Mutating an antibody Fv against a Streptomyces DUF6011 protein

The target is a DUF6011 domain-containing protein from Streptomyces, possibly just one domain of it. Its site spans hydrophobic helical patches around M20 and I93 to V97, a charged loop from R32 to E35, and an acidic stretch from E143 to E150.

Target sequence: MSTVPFGRYTDAQFGVPRAMVDLVENGYYAVREAEHSDWVFLRVSRPDSGQHKDHIKIQSQHGERLKLVCLVLPPESSVGYSVINGQVKDLIITLVVNPKMAAVQYGREVGQCCRCGKPLTDNRSRHYGIGPECEKYWPDIIELVDEDEELAKLREDDEEEHEPYF

Starting Fv: VH: EVKLEESGGGLVQAGGSMKLSCVASGFTSNSYPMNWVRQSPEKGLEWVAEIKSKAKNYATHYAESVKGRFSISRDDSRSTVYLQMNNLRAEDTGIYYCTREDLISNHLRYYWGQGTSVTVSS VL: DIVLTQSPASLAVSPGQRATISCRPSESDPVKAFLSMNWFQQKPGQPPKLLIYAAVLRASGVPARFTGSGSGTDFSLNIHPMEEDDIAMYFCQQKKGSPITFGGGTKLEIK

Predicted starting complex, target first:
């Protein structure tokens, strides 16, 4: 896994065009360095005001706390990225490869809506990882889960494990 | 142990027909597209055809050089992909690989078979 | 069709030194080209093996001495330090949409 030092980078220095990250919608995402590594949970947001107005904020989620790891600067800036936590580059690239699948993984792993972060309270929403109001904006989520034979099976296993323990 | 195994190659006269098979084993899902790619010393690697999964209605795509002559199909119950090759030409000579790509937790796995040799004689 | 122009066609590198292989697509779309660029290694008598995808991500089990870079019209594969086990053919591939196309290949040898 590649790391970058803390600091400010042009798109060329960072090695990722900002346009790729700009295609990632606001929401919550699960990514990991390798297939069997621990999940890293990311929040992507675009503040309307304050010191990070017109930036893309990428934060890591640790329980209920959010820690800023990277800022993506507006396109008029000659600086593309401000890296605050040094192991972000490969995670950002992994995110942009298929953001909607990363969102599905977040919703299913965390039990919170991958678009808005609210708790998922019914079996259907927990199966898809997205709440009923938010799925109207992200119809791809439904297709991704239904069309993946392995994810469809996990929905059935999740229902069977719904029985109480201790 | 995932594995792709091609078969059905050999020697064929120009204008003839041949059908290749690719058996996939050890995969947990058929939710991914399958492809044929060929290789020759003269032209290197050339993509030939793609077939999408059931979820994409088994949509097919072909390289321009084979369009109208080749037909890709799949039988998910047998975990097999086929390439029917008609009206074969000398330039179709090469090693034919079956390929599959799986995107697992946004990590790409890309599989190739060992290939089956096709020689088209004039 | 996107043509991938790979250079050089052949390259000899001493062990421990740097090998650099270039791939230039005939068209550029920064997002499509970056996300769709793959690199493969092919050793004699074997099928190709994925090294790099999405221009810069190493496939599982690929050593850190292999790095990919680039955007738009200029992509590269770097091998540093060069090892004897890296003697192979190397191909770039563009796979987003149809048709899928490959570079012409680069033969990498020990100097």
């Amino acid at each position: 896994m590649s790391t970058v030092p803390f600091g400010r980078y042009t798109d060329a220095q960072f090695g990722v065009p900002r346009a790729m990250v700009d295609l990632v919608e606001n929401g919550y995402y699960a990514v990991r360095e390798a297939e069997h590594s621990d999940w890293v949970f990311l929040r992507v947001s675009r503040p309307d005001s304050g010191q990070h107005k017109d930036h893309i904020k990428i934060q890591s989620q640790h329980g209920e706390r959010l820690k800023l790891v990277c800022l993506v600067l507006p396109p008029e800036s000659s600086v593309g990225y401000s890296v605050i936590n040094g192991q972000v580059k490969d995670l950002i690239i992994t995110l942009v490869v298929n953001p909607k699948m990363a969102a599905v993984q977040y919703g299913r792993e965390v039990g919170q809506c991958c678009r808005c972060g609210k708790p998922l309270t019914d079996n259907r929403s927990r199966h898809y990882g997205i709440g009923p109001e938010c799925e109207k904006y992200w119809p791809d989520i439904i297709e991704l889960v239904d069309e993946d034979e392995e994810l469809a099976k996990l929905r059935e296993d999740d229902e069977e494990e719904h029985e109480p323990y201790f | 142990e995932v594995k792709l195994e091609e078969s059905g190659g050999g020697l064929v006269q120009a204008g003839g027909s041949m059908k290749l098979s690719c058996v996939a084993s050890g995969f947990t899902s058929n939710s991914y597209p399958m492809n044929w790619v060929r290789q020759s010393p003269e032209k290197g690697l050339e993509w030939v055809a793609e077939i999408k999964s059931k979820a994409k209605n088994y949509a097919t795509h072909y390289a321009e050089s084979v369009k109208g002559r080749f037909s890709i199909s799949r039988d998910d119950s047998r975990s097999t992909v086929y390439l029917q090759m008609n009206n074969l030409r000398a330039e179709d000579t090469g090693i034919y690989y079956c390929t599959r790509e799986d995107l697992i937790s946004n990590h790409l796995r890309y599989y190739w078979g060992q290939g089956t040799s096709v020689t088209v004689s004039s | 069709d996107i043509v991938l122009t790979q250079s050089p066609a052949s390259l000899a590198v001493s062990p421990g030194q740097r090998a650099t292989i270039s791939c230039r697509p005939s068209e550029s779309d920064p997002v499509k080209a970056f996300l769709s660029m793959n690199w493969f290694q092919q050793k004699p008598g074997q099928p190709p093996k994925l090294l790099i995808y999405a221009a810069v991500l190493r496939a599982s089990g690929v050593p850190a001495r292999f790095t990919g870079s680039g955007s738009g019209t200029d992509f590269s594969l770097n091998i540093h330090p060069m090892e004897e086990d890296d003697i192979a053919m190397y191909f770039c591939q563009q796979k987003k949409g149809s048709p899928i196309t490959f570079g012409g290949g680069t033969k990498l040898e020990i100097k």

Nothing is measured in a lab here: structures and mutation effects alike are computer predictions. Binder residues carry HC (heavy chain) or LC (light chain) and are numbered sequentially along each chain. Unprefixed residues are the target's.

At the start, CDR-H3 reaches the charged loop and T94 to N98, CDR-H1 touches E149, and the LC covers the hydrophobic patches. Each round is compared with the working design, the best so far.

Round 1 combines HC I104R and HC S105K in CDR-H3, and the modelled interaction gets much weaker. HC I104 only grazes E35, while HC S105 hydrogen-bonds to R32 and rests against W39. The variant cannot be placed reliably, but a lysine beside R32 plausibly brings repulsion and crowding.

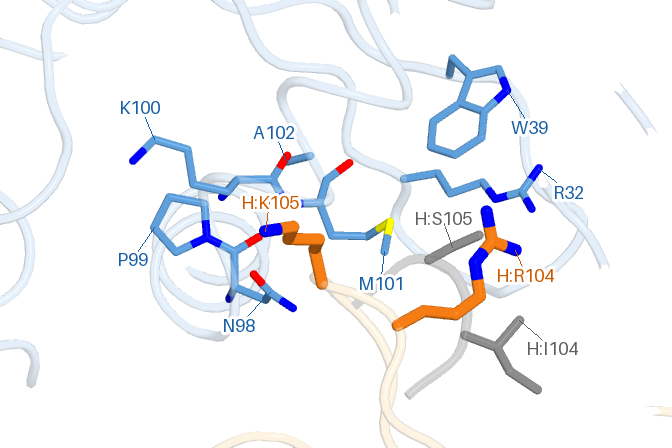
HC S105K and HC I104R laid onto the earlier pose near R32 and W39, with old side chains gray, new ones orange and target residues blue. The close-ups each come from a single predicted structure, whose polar contacts are dashed; only those that persist from model to model count as bonds in the text.

In round 2, HC S105M with HC N106W is expected to hurt badly. HC N106 hydrogen-bonds to the backbone of T94 and N98, so both mutations trade small polar anchors for bulk. No trustworthy complex emerges, and either could be responsible.

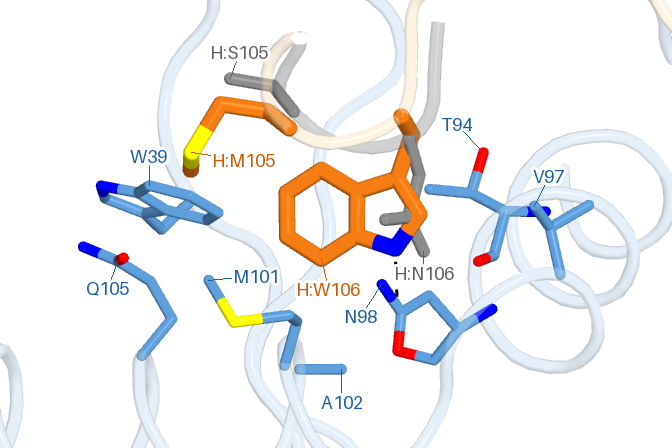
HC N106W and HC S105M near W39, T94 and N98.

Round 3 tries HC H107N and LC L35W, giving a far weaker modelled interaction. HC H107 hydrogen-bonds to the backbone of R32 and E33, and LC L35, in CDR-L1, nestles against M20, V96 and V97. Asparagine may fall short and tryptophan may not fit, though the pose is too uncertain to tell.

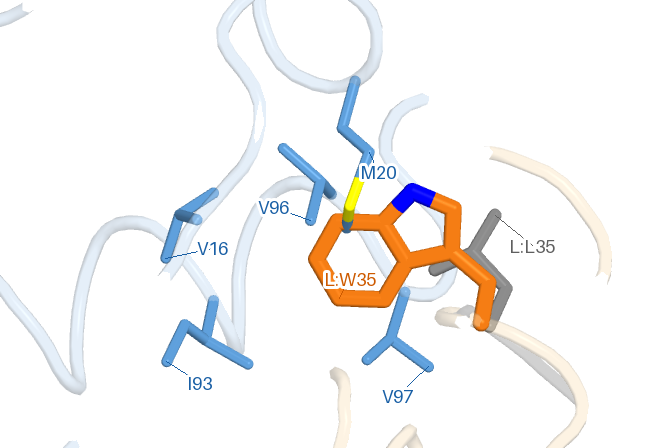
LC L35W laid onto the earlier pose beside M20, V96 and V97.

HC N30M and LC L57E, in round 4, are expected to hurt considerably. HC N30 binds E149 through its backbone, and LC L57, in CDR-L2, leans on I93. The variant has no dependable pose. Glutamate would sit near acidic D90, a possible source of repulsion.

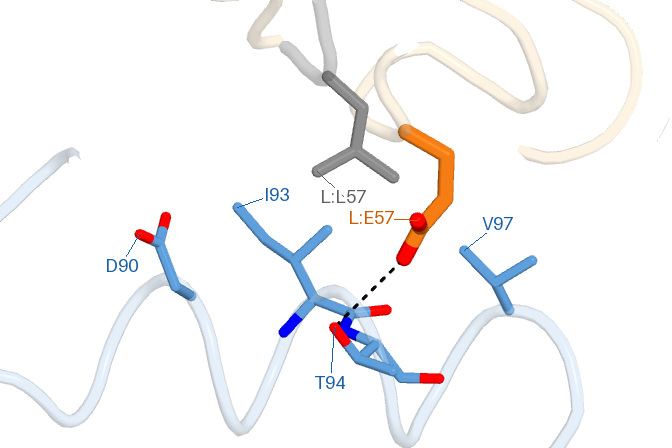
LC L57E near D90, I93 and T94.

With HC Y32R, HC S105D and HC H107F in round 5, the modelled interaction gets weaker. HC D105 forms a salt bridge with R32 and stays against W39. HC F107 lies along R32 to E35 but lacks histidine's hydrogen bonds, which may outweigh that gain. HC position 32 has no steady contact either way, and the binder also lets go of E147 and E149.

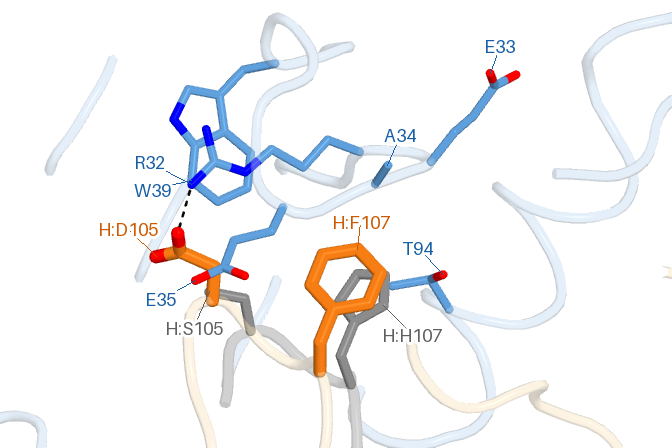
HC H107F and HC S105D beside R32 to E35 and W39.

Round 6 pairs HC S31N with HC R109F, and predicted binding drops sharply. HC S31 hydrogen-bonds to the E149 backbone, and HC R109 forms a salt bridge with E35 that phenylalanine cannot make. That loss is a reasonable suspect, but the new pose is unresolved. The starting Fv remains the working design.

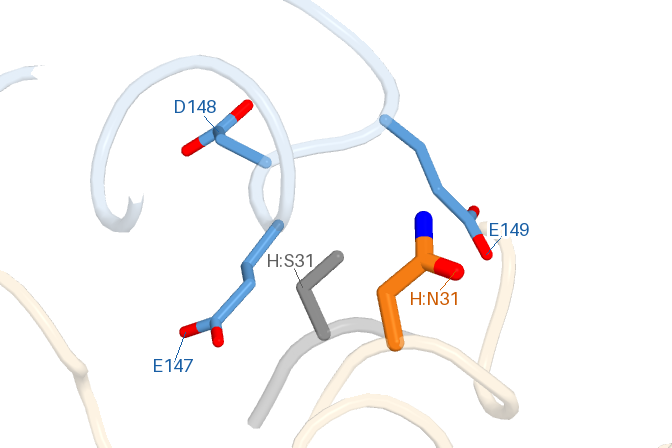
HC S31N laid onto the earlier pose near E147, D148 and E149.

Round 7 brings HC N30K and LC L57R, and the modelled interaction gets stronger. HC K30 keeps the backbone bond to E149. LC R57 still covers I93, now also lies against T94, and hydrogen-bonds to T94 and the E33 backbone. Its long stem and polar tip seem suited to this border between hydrophobic and acidic surface. HC K56 also gains a salt bridge with E143, so credit cannot be assigned cleanly. Both mutations enter the working design.

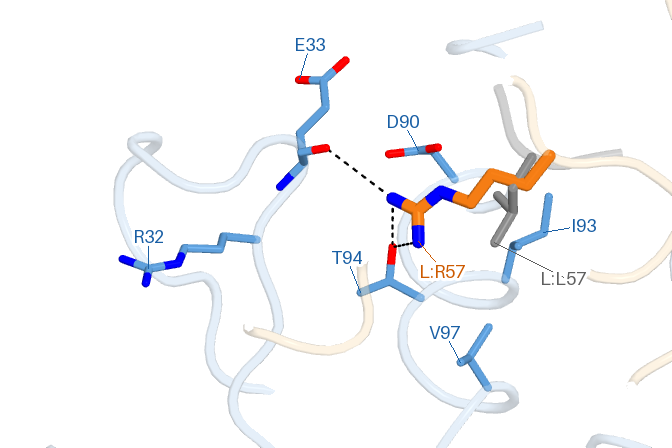
LC L57R among E33, D90, I93 and T94.

In round 8, HC H107S and LC Y53R make the modelled interaction much weaker. Serine is probably too short to reproduce histidine's bonds to the R32 and E33 backbone. LC Y53 is a framework residue that only brushes V97. Without a reliable pose, their effects stay entangled.

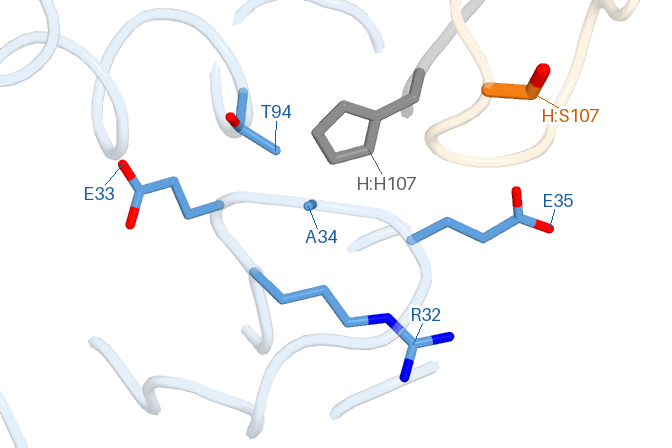
HC H107S laid onto the earlier pose along R32 to E35.

HC S29R and HC K30V, in round 9, are expected to help. HC position 29 exchanges a hydrogen bond to E149 for a salt bridge with D148 and contact with E150, a natural match for the acidic stretch. HC V30 preserves the backbone bond to E149, which evidently needs no particular side chain. Both are carried forward.

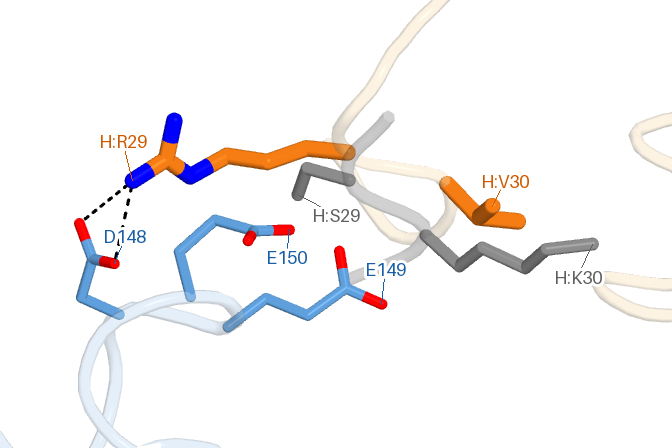
HC S29R and HC K30V beside D148, E149 and E150.

Round 10 adds HC T28K, HC Y32R and LC P99T, and the modelled interaction strengthens. HC K28 settles against E150, which threonine hardly reaches. Neither HC position 32 nor LC position 99, in CDR-L3, touches the target steadily before or after. Extra positive charge near the acidic stretch may contribute, though no mutation is isolated. All three join the working design.

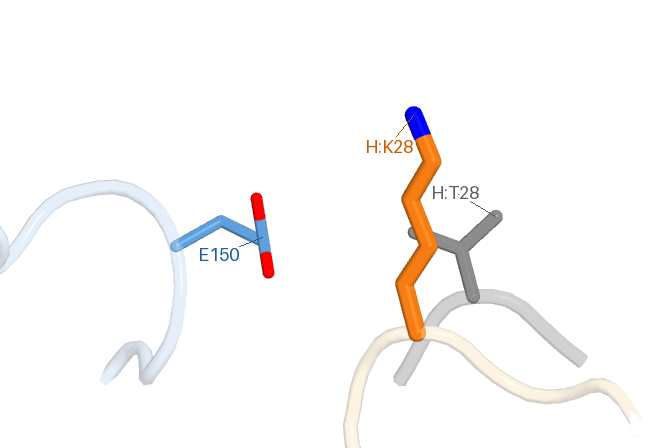
HC T28K beside E150.

For round 11, HC S31G, HC R109N and LC R57H are together expected to hurt. HC G31 retains the backbone bond to E149, but HC N109 reduces the E35 salt bridge to a hydrogen bond. LC H57 keeps I93 and the T94 hydrogen bond, yet loses the D90 salt bridge that arginine makes in the working design. Giving up these charge pairs is the likely cost.

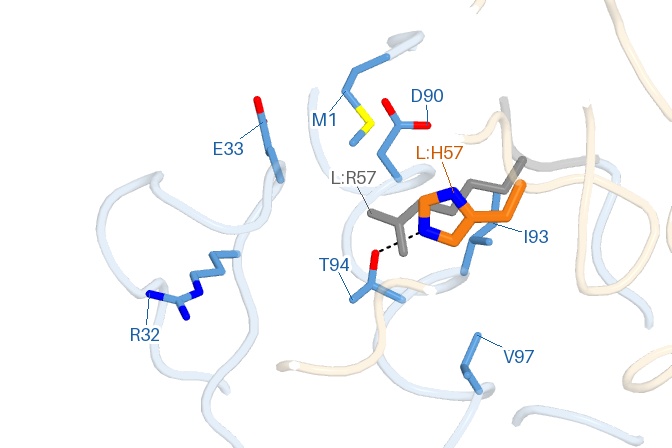
LC R57H near D90, I93 and T94.

Round 12 tests HC S105K with LC L35M, and the modelled interaction weakens greatly. The serine hydrogen-bonds to R32 and the leucine sits on M20, while their replacements have no reliable placement. Lysine at HC position 105 also appears in round 1, hinting at a poor match with R32, but it is never tested alone.

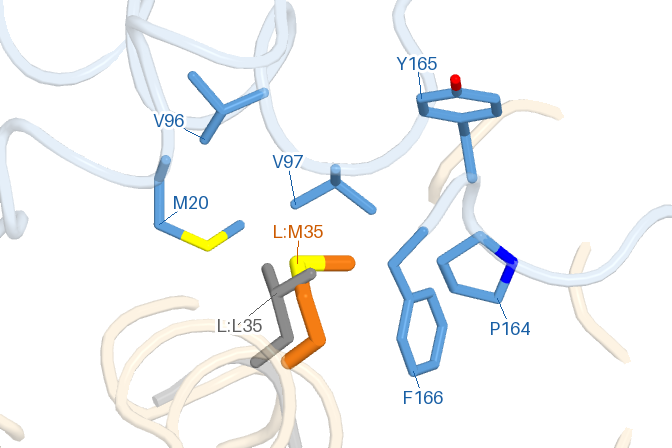
LC L35M near M20, V96 and V97.

HC I104P and LC Y53A, in round 13, bring a large fall in predicted binding. HC I104 by now rests on E35, while LC Y53 remains marginal to V97. Proline could distort CDR-H3 and alanine could remove framework support, but with the pose uncertain, both ideas are guesses.

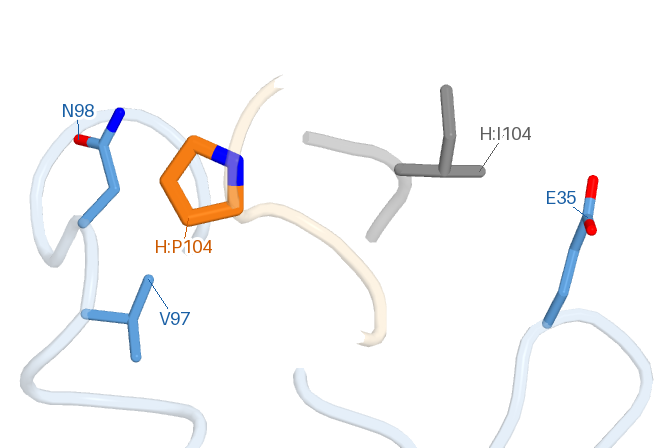
HC I104P laid onto the earlier pose near E35, V97 and N98.

In round 14, HC S31W and LC L35K are expected to hurt a great deal. HC W31 keeps the backbone bond to E149 and adds packing there, and LC K35 still touches M20. HC R29 gains a salt bridge with E150 as HC K28 loses contact with it. These shifts hardly explain so large a drop, though placing a charge against a hydrophobic patch could.

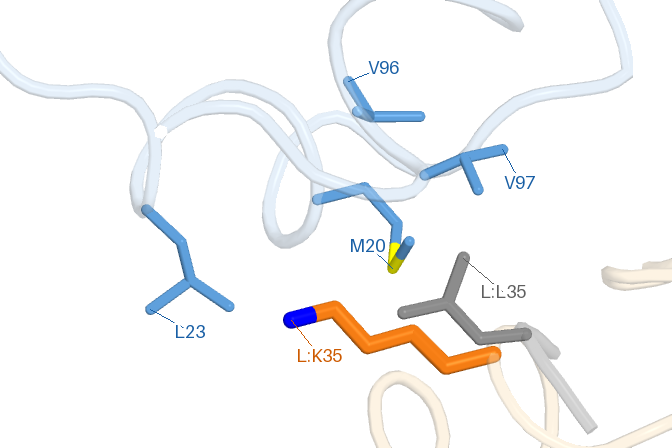
LC L35K beside M20, L23, V96 and V97.

Round 15 combines LC V56I and LC R57F, and the modelled interaction gets much weaker. Both CDR-L2 positions stay against I93, but phenylalanine gives up the D90 salt bridge and all contact with T94. Hydrophobic packing alone seems insufficient at LC position 57, although the added bulk of LC I56 may also matter.

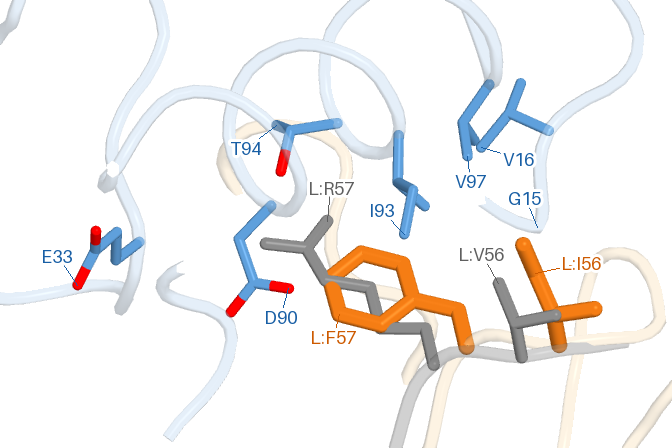
LC R57F and LC V56I near D90, I93 and T94.

The best design overall comes from round 10 and carries HC T28K, HC S29R, HC N30V, HC Y32R, LC L57R and LC P99T. Its predicted interface is confident, and its modelled interaction is far stronger than the starting Fv's.

Final Fv: VH: EVKLEESGGGLVQAGGSMKLSCVASGFKRVSRPMNWVRQSPEKGLEWVAEIKSKAKNYATHYAESVKGRFSISRDDSRSTVYLQMNNLRAEDTGIYYCTREDLISNHLRYYWGQGTSVTVSS VL: DIVLTQSPASLAVSPGQRATISCRPSESDPVKAFLSMNWFQQKPGQPPKLLIYAAVRRASGVPARFTGSGSGTDFSLNIHPMEEDDIAMYFCQQKKGSTITFGGGTKLEIK

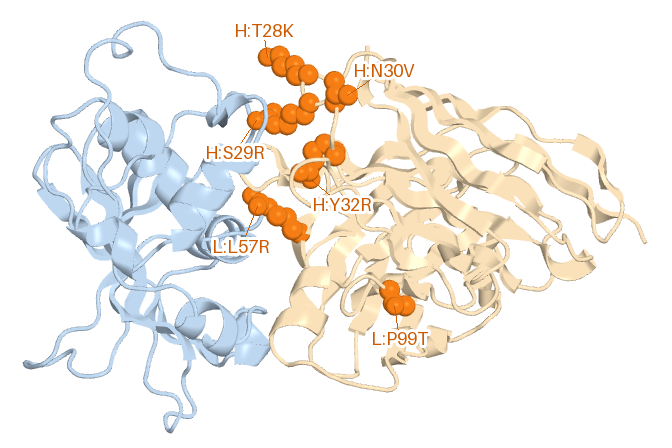
The whole final complex, with the target pale blue, the binder pale orange and side chains that differ from the start as orange spheres.

The predictions favor positive charge facing this target's acidic residues: HC K28 and HC R29 at D148 and E150, HC K56 at E143 and E147, and HC R109 at E35. They favor arginine at LC position 57, where it spans I93, T94 and D90. HC positions 30 and 31 hold E149 through their backbones.

In CDR-H3, the predictions favor keeping small, polar HC S105 at R32, the backbone-binding side chains of HC N106 and HC H107, and aliphatic HC L103 and HC I104. The hydrophobic patches appear to suit LC V31, LC F34 and LC L35 around M20, and LC V56 on I93.

Since mutations always come in groups, the cautions are inferences. The predictions argue against bulk or positive charge at HC position 105, replacing HC H107, LC L35 or LC Y53, putting an acid near D90, and surrendering the salt bridges to E35 and D90.